The binder covered a surface of peptidyl-prolyl cis-trans isomerase made up of a small stretch of β-sheet and the loops around it. A 64-residue minibinder, it met this surface mainly through its first strand and second helix. All structures and binding outcomes described here came from computation, not from experiment.

Target sequence: MTVDLSKKYSATIKTNHGDIEVDLHAERSPQTVNNFVFLARDGFYDGVIFHRVIEDFMIQGGDPTGSGMGGPGYKFRDELEGEGDYSRGTLAMANAGPNTNGSQFFIMHKDVGLPHSYTIFGSVTDGLDVVDSIASSDTDGNDRPRDEVKISTIEIDEA

Starting binder: MIEIIKVTEEEFSKMVKSDDFHVYDIKRDGEAVIMKFFYKGKKYYLKADSLEDFEEILEKYVNR

This is the structural model for those sequences.
Amino acid sequence: MTVDLSKKYSATIKTNHGDIEVDLHAERSPQTVNNFVFLARDGFYDGVIFHRVIEDFMIQGGDPTGSGMGGPGYKFRDELEGEGDYSRGTLAMANAGPNTNGSQFFIMHKDVGLPHSYTIFGSVTDGLDVVDSIASSDTDGNDRPRDEVKISTIEIDEA
Amino acid sequence: MIEIIKVTEEEFSKMVKSDDFHVYDIKRDGEAVIMKFFYKGKKYYLKADSLEDFEEILEKYVNR
Repeated sequence: MTVDLSKKYSATIKTNHGDIEVDLHAERSPQTVNNFVFLARDGFYDGVIFHRVIEDFMIQGGDPTGSGMGGPGYKFRDELEGEGDYSRGTLAMANAGPNTNGSQFFIMHKDVGLPHSYTIFGSVTDGLDVVDSIASSDTDGNDRPRDEVKISTIEIDEA
Repeated sequence: MIEIIKVTEEEFSKMVKSDDFHVYDIKRDGEAVIMKFFYKGKKYYLKADSLEDFEEILEKYVNR
């Protein structure tokens, strides 16, 4: 683990719709935040799209293949300690069942009372209007934005 | 091969708070929302007629 739990971690997700600033909950989800920070600093998310967008629900990305089936080549455990509050602006890890976290994540567009099956690792501190803009994208029958929504990079800040 | 078993809201309500419950997929099908989950090693799904109905079901049984 390379994250320092005595420090505050935040990220700026830079997209072609604008910037989304997030607080990363390293004390709550240390393994998940460590993974996200590592991938971001490695440039793993550079050029990765939001491949699945559902207005009034969430926006999902972080798959370098853009297919919904990709990840970083490894999987790691859930961090489901604490409350399962999936409010607007919550960042959580997508998965395919217990302990299958990889690189895919989603940001809540609206409060939805999802079952506590997704590791919560961050929250939007600025740029909810950018989340709204992405969430309102015109999509095809698989919820894929017709005009590509792309992460140029994710910048990590620590204090 | 492995069939995903449809559940009623009542059946879902008895499963969702268990440590053996884990969502693995949420998909749209037209206006409908389908939530697929594991419970005690088996696969199930709950179908809501719309996102609004889905949210109401969750509010009733998950967020009480």

Each mutant was compared with the template, the best design up to that point. Substituted positions always belong to the binder, and the isomerase's residues are marked as the target's.

The first mutant changed K to W at position 27, where the first-strand lysine had only grazed target R52. It was predicted to bind more weakly. The tryptophan rested against that arginine, while binder N63 lost contact with target G113, suggesting that accommodating the indole shifted the binder.

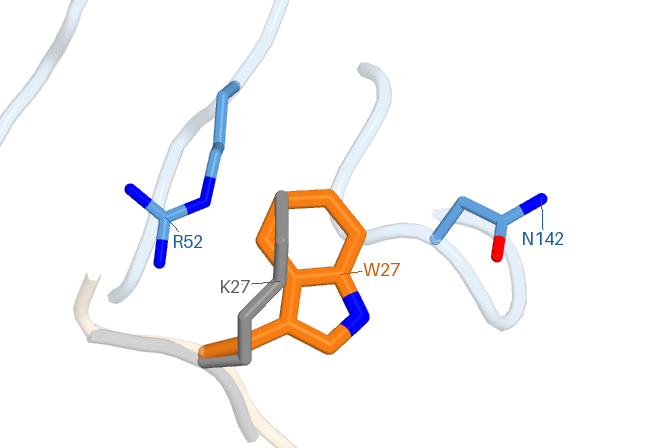
K to W at position 27 near target R52 and N142, with the old side chain gray, the new one orange and target residues blue. In every panel, a dashed line is a polar contact in that particular model; some don't hold up in repeat predictions, and the text doesn't count them.

H to Q at position 22 replaced a first-strand histidine that hydrogen-bonded to target D78 and the S117 backbone and lay against target G97, P98 and S117. The modelled interaction got weaker. Glutamine kept the hydrogen bonds but not the contact with target G97, and binder L58 left target P115. The flat ring probably offered a fit that hydrogen bonding alone could not replace.

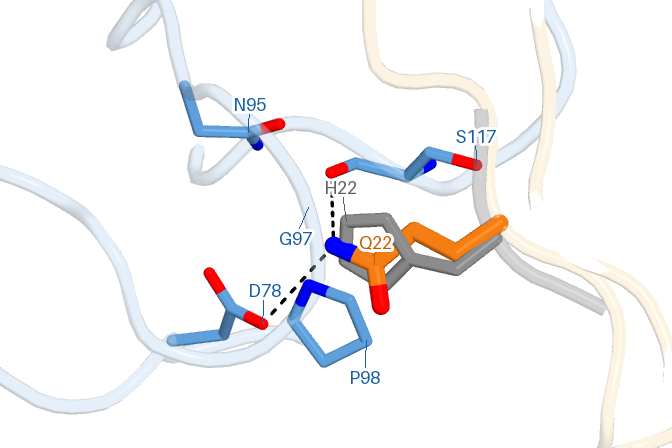
H to Q at position 22, with target D78, G97, P98 and S117.

The next mutant combined H to N at position 22, V to F at position 23 and F to R at position 38. The histidine and phenylalanine had covered target G97 and P98, and the valine target P115, S117 and Y118. The combination was predicted to be strongly deleterious. No reliable binding arrangement emerged, so contacts could not explain the loss.

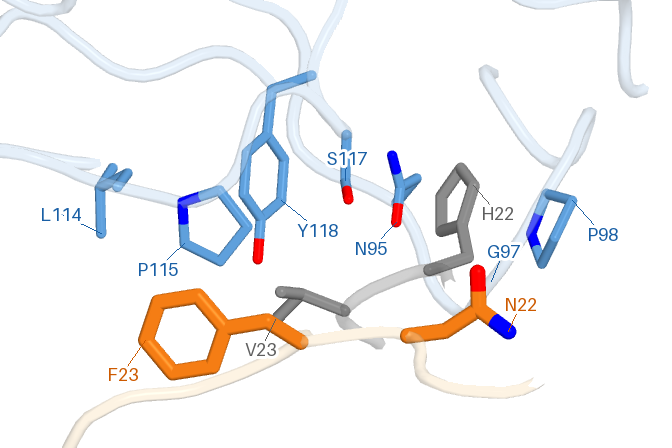
V to F at position 23 and H to N at position 22, with target P98, P115, S117 and Y118.

In the second helix, E to K at position 55 reversed the charge of a residue lying against target V112. This mutant was predicted to bind more tightly and became the template. Lysine kept that contact and hydrogen-bonded to the backbone of target D56, although binder L58 lost target P115. A positive charge plausibly suited this acidic loop better.

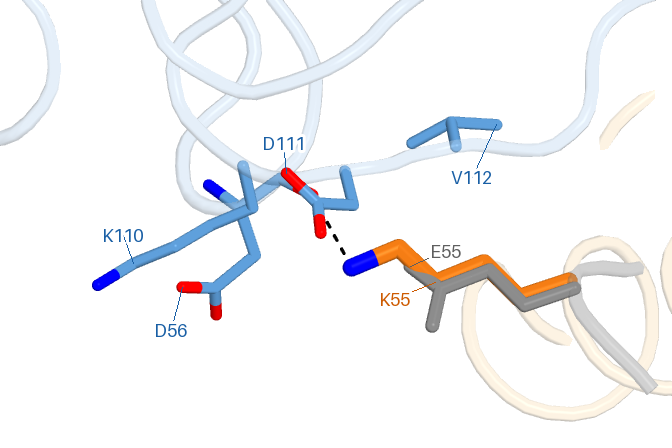
E to K at position 55, with target D56 and V112.

F to M at position 21 removed a first-strand ring that sat on target P115. The substitution was expected to reduce affinity. Methionine still reached the proline, but a flexible chain probably matched it less well than an aromatic face.

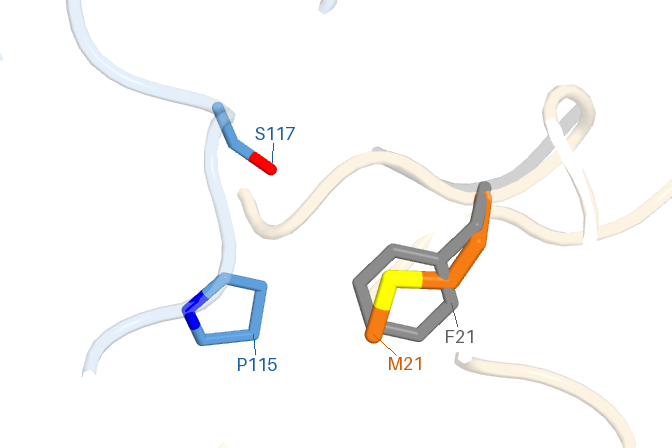
F to M at position 21, beside target P115 and S117.

V to P at position 23 altered a residue that touched target P115, S117 and Y118 and hydrogen-bonded to the serine through its backbone. Predicted binding weakened. Proline, which has no amide hydrogen, lost that bond and the contact with target P115. Binder V16 and H22 also lost contacts, suggesting that the disturbance spread.

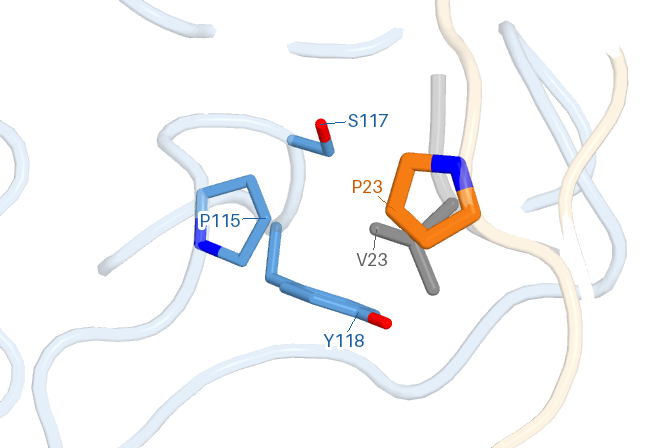
V to P at position 23, with target P115, S117 and Y118.

F to L at position 21, R to Q at position 28 and K to R at position 55 came together. The old residues had met target P115, target I54 and D143, and target D56 and V112, respectively. The set was predicted to be deleterious. Leucine retained the proline contact, glutamine hydrogen-bonded to target D143, and arginine bonded to the backbone of target D111 instead of D56. Binder H22 lost its bond to target D78, but no single cause could be isolated.

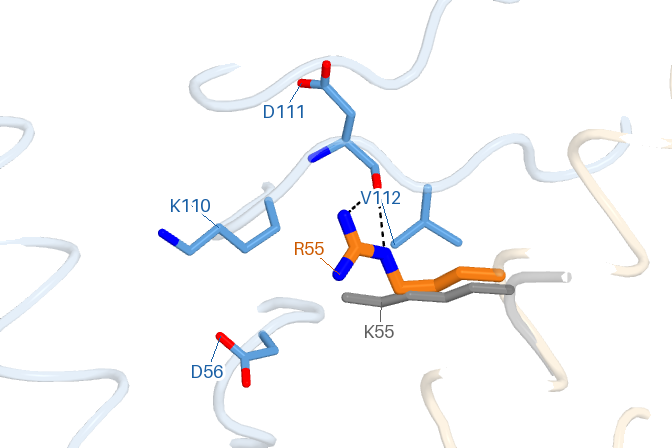
K to R at position 55, with target D56, D111 and V112.

Another mutant carried I to N at position 2, V to A at position 23 and K to Y at position 27. The isoleucine had no stable partner, the valine met target P115, S117 and Y118, and the lysine brushed target R52. The modelled interaction got stronger, and all three substitutions entered the template. Alanine kept the backbone bond to target S117, while binder Y24 gained a backbone bond to target Y118 and contact with target N95. Since the new asparagine and tyrosine touched little or nothing, the smaller residue at 23 may have let the strand settle closer, though it was not tested alone.

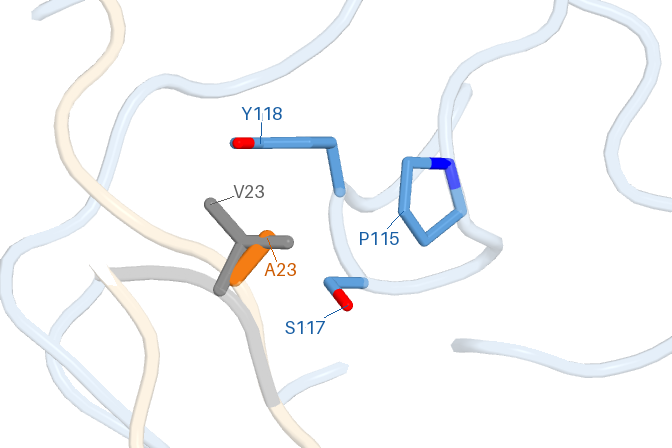
V to A at position 23, with target P115, S117 and Y118.

R to Y at position 28, L to Y at position 51 and K to F at position 55 replaced residues that together touched target I54, D56, F57, V112 and D143. The mutant was predicted to bind more weakly. Binder Y51 and F55 both reached target F57, but binder Y28 found no lasting partner. Hydrogen bonds to the backbones of target D56 and G113 disappeared, perhaps outweighing the aromatic packing.

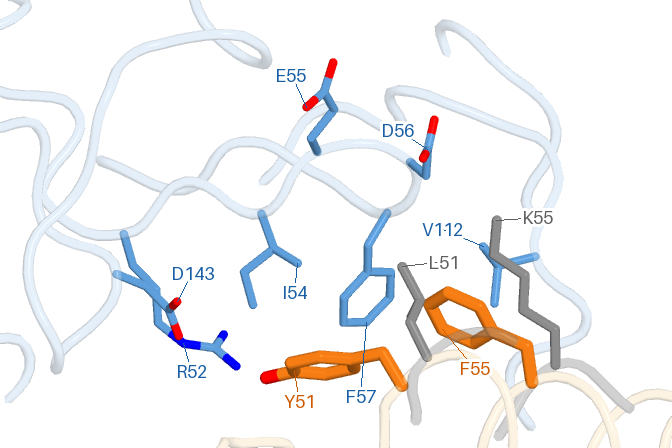
L to Y at position 51 and K to F at position 55, with target I54, D56, F57 and V112.

R to K at position 28 shortened a side chain lying against target I54 and D143. This was predicted to be neutral and was not retained. Lysine kept only the isoleucine contact, implying that touching the aspartate added little.

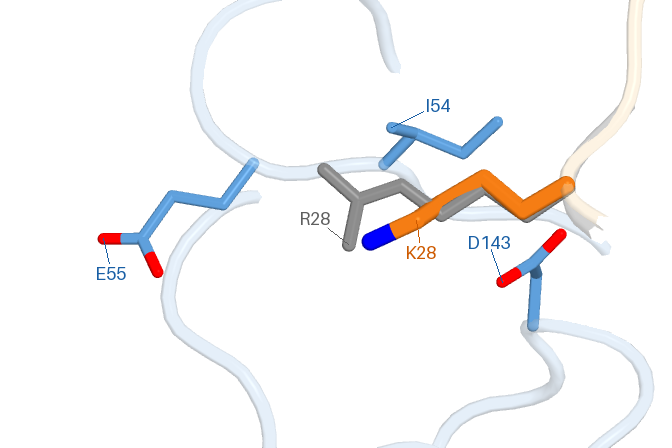
R to K at position 28, near target I54 and D143.

F to M at position 21, F to M at position 38 and V to L at position 62 changed residues covering target G97, P98 and P115. Affinity was expected to fall. Binder M21 and L62 still met target P115, but M38 no longer reached target P98, and binder V16 and N63 lost their contacts. The methionine at 21, already unfavorable alone, probably contributed.

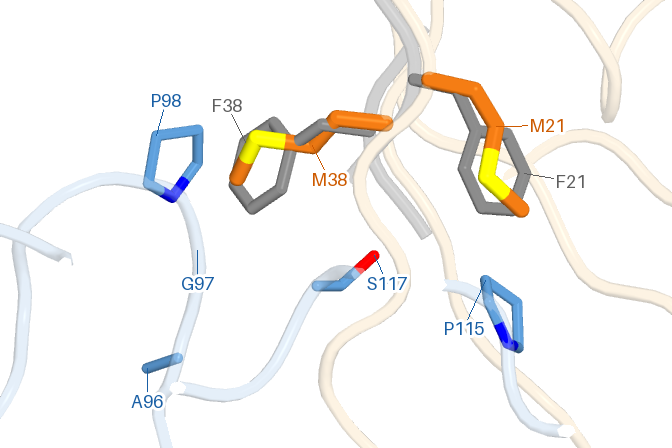
F to M at positions 38 and 21, with target G97, P98 and P115.

E to D at position 59 trimmed a helix residue that only skimmed target G113. The modelled interaction stayed about the same, as did the template. Aspartate remained equally peripheral, which likely explained the tolerance.

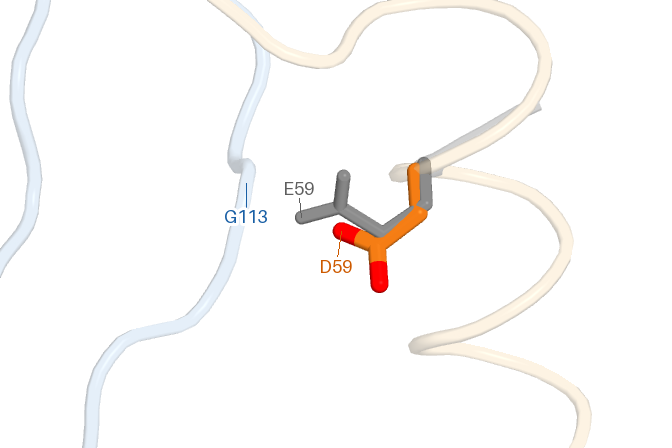
E to D at position 59, near target G113.

M to R at position 1 changed a terminal residue with no consistent target contact. It was predicted to be neutral and was not kept. Arginine likewise stayed clear of the interface.

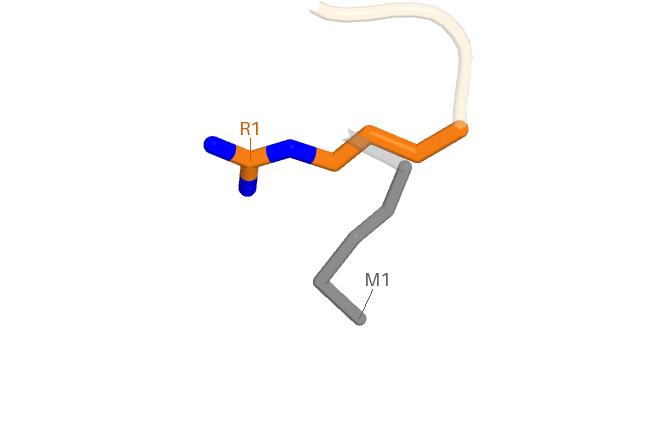
M to R at position 1, with no target residue close enough to show.

F to Y at position 38 added a hydroxyl to the second-strand ring over target G97 and P98. Expected affinity was essentially unchanged, and the template kept phenylalanine. Tyrosine preserved this packing, suggesting that either ring sufficed. A new salt bridge between binder R28 and target D143 brought no evident gain.

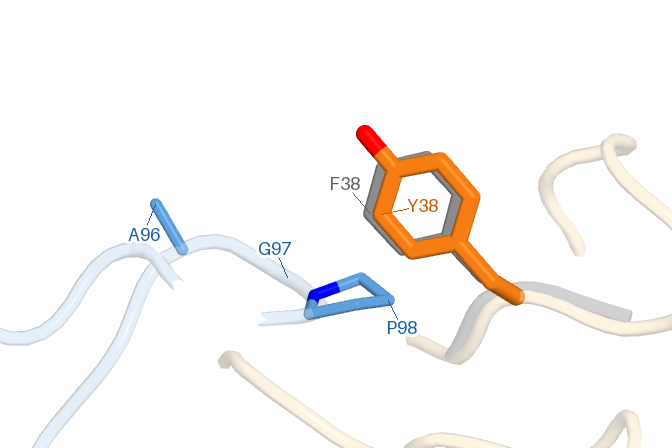
F to Y at position 38, over target G97 and P98.

M to Q at position 35, F to L at position 38 and N to T at position 63 affected residues touching target P115, target G97 and P98, and target G113, respectively. The modelled interaction got much weaker. Glutamine scarcely reached target P115, leucine lost target G97, and threonine lacked asparagine's hydrogen bond to the target G113 backbone. Binder Y24 also lost its bond to target Y118, so several losses may have added up.

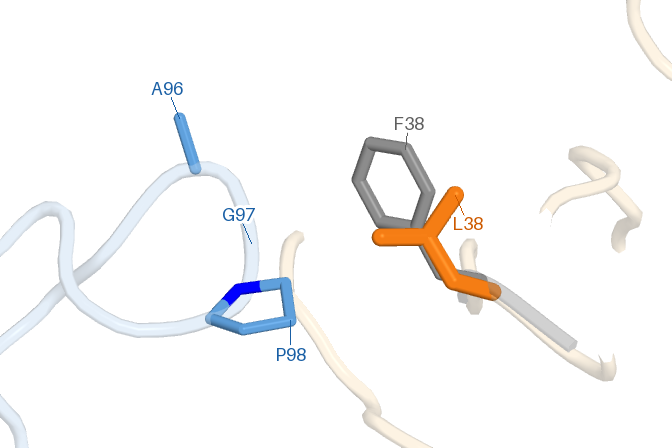
F to L at position 38, over target G97 and P98.

H to R at position 22, A to S at position 23 and N to L at position 63 replaced residues that, in this template, hydrogen-bonded to target N95, S117 and G113. The mutant was expected to reduce affinity sharply. Arginine formed a salt bridge with target D78 and serine bonded to target Y118, but the bonds to target N95 and G113 vanished. The new polar contacts apparently could not make up for the original fit.

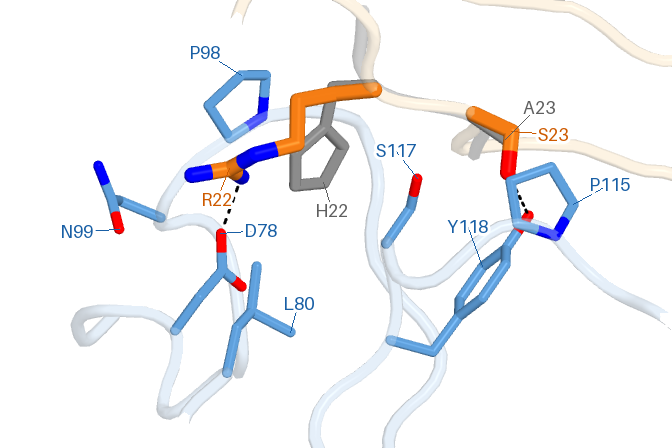
H to R at position 22 and A to S at position 23, with target D78, S117 and Y118.

A to G at position 23, I to R at position 26 and L to K at position 58 removed nonpolar side chains from target Y118, F57, G113 and L114. The result was predicted to bind far more weakly. The binder could not be placed reliably, so a penalty for burying charges against hydrophobic residues remained conjecture.

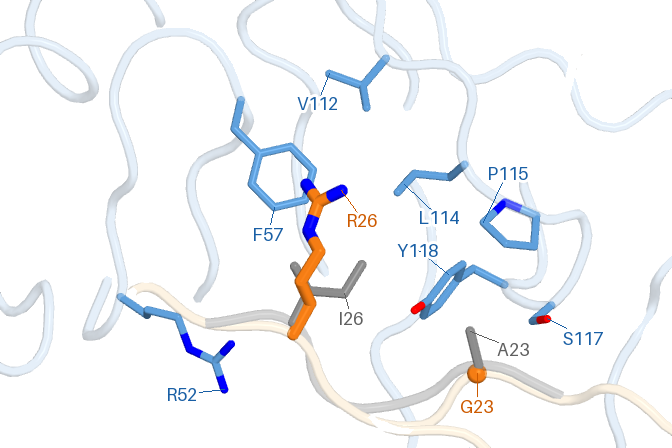
I to R at position 26 and A to G at position 23, laid onto the template's pose, with target R52, F57 and Y118.

A to D at position 23, Y to V at position 24 and L to R at position 51 changed residues contacting target S117, Y118, N95, A96, D56 and F57. They were predicted to be highly deleterious together. No dependable complex was available to show why, although charges in closely packed sites were a plausible cause.

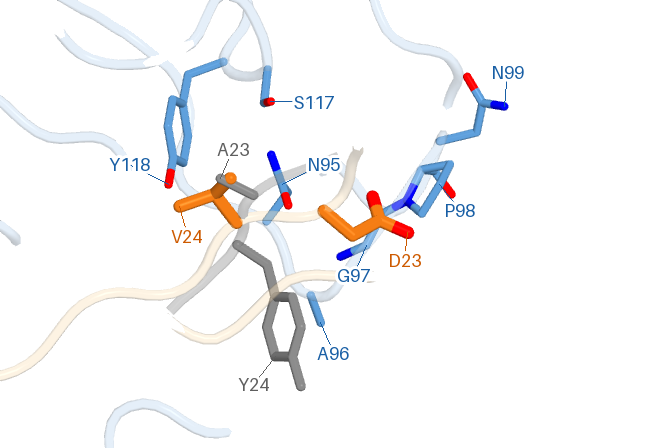
Y to V at position 24 and A to D at position 23, laid onto the template's pose, with target N95, A96 and Y118.

The best design carried I to N at position 2, V to A at position 23, K to Y at position 27 and E to K at position 55. It was predicted to bind far more tightly than the starting binder.

Final binder: MNEIIKVTEEEFSKMVKSDDFHAYDIYRDGEAVIMKFFYKGKKYYLKADSLEDFKEILEKYVNR

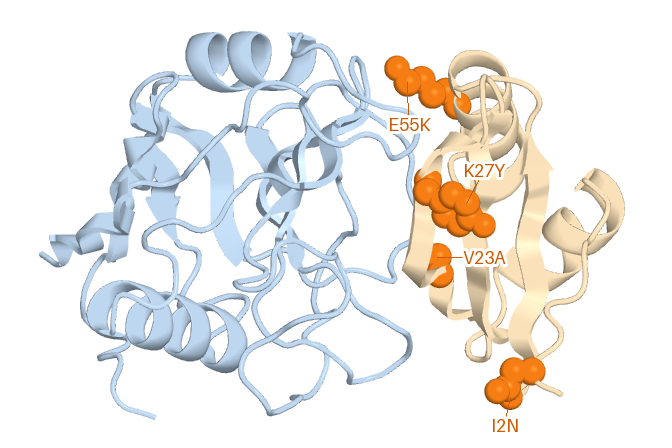
The final complex, with the target pale blue, the binder pale orange and the substituted side chains as orange spheres.

Overall, the predictions favored a first strand hydrogen-bonded through its backbone at positions 23, 24 and 26 to target S117, Y118 and R52, with histidine at 22 and probably a small alanine at 23. They favored aromatic rings at 21 and 38 against target P115 and P98, and lysine at 55 beside target D56. Nonpolar residues at 16, 26, 35, 51, 54, 58 and 62 covered target F57, L114 and P115, though none was varied alone. Position 1 tolerated arginine, and 28 and 59 accepted conservative changes. The predictions argued against proline at 23, tryptophan at 27 and losing the ring at 21 or 22, and, on the evidence of combined substitutions only, against charges at 23, 26, 38, 51 and 58.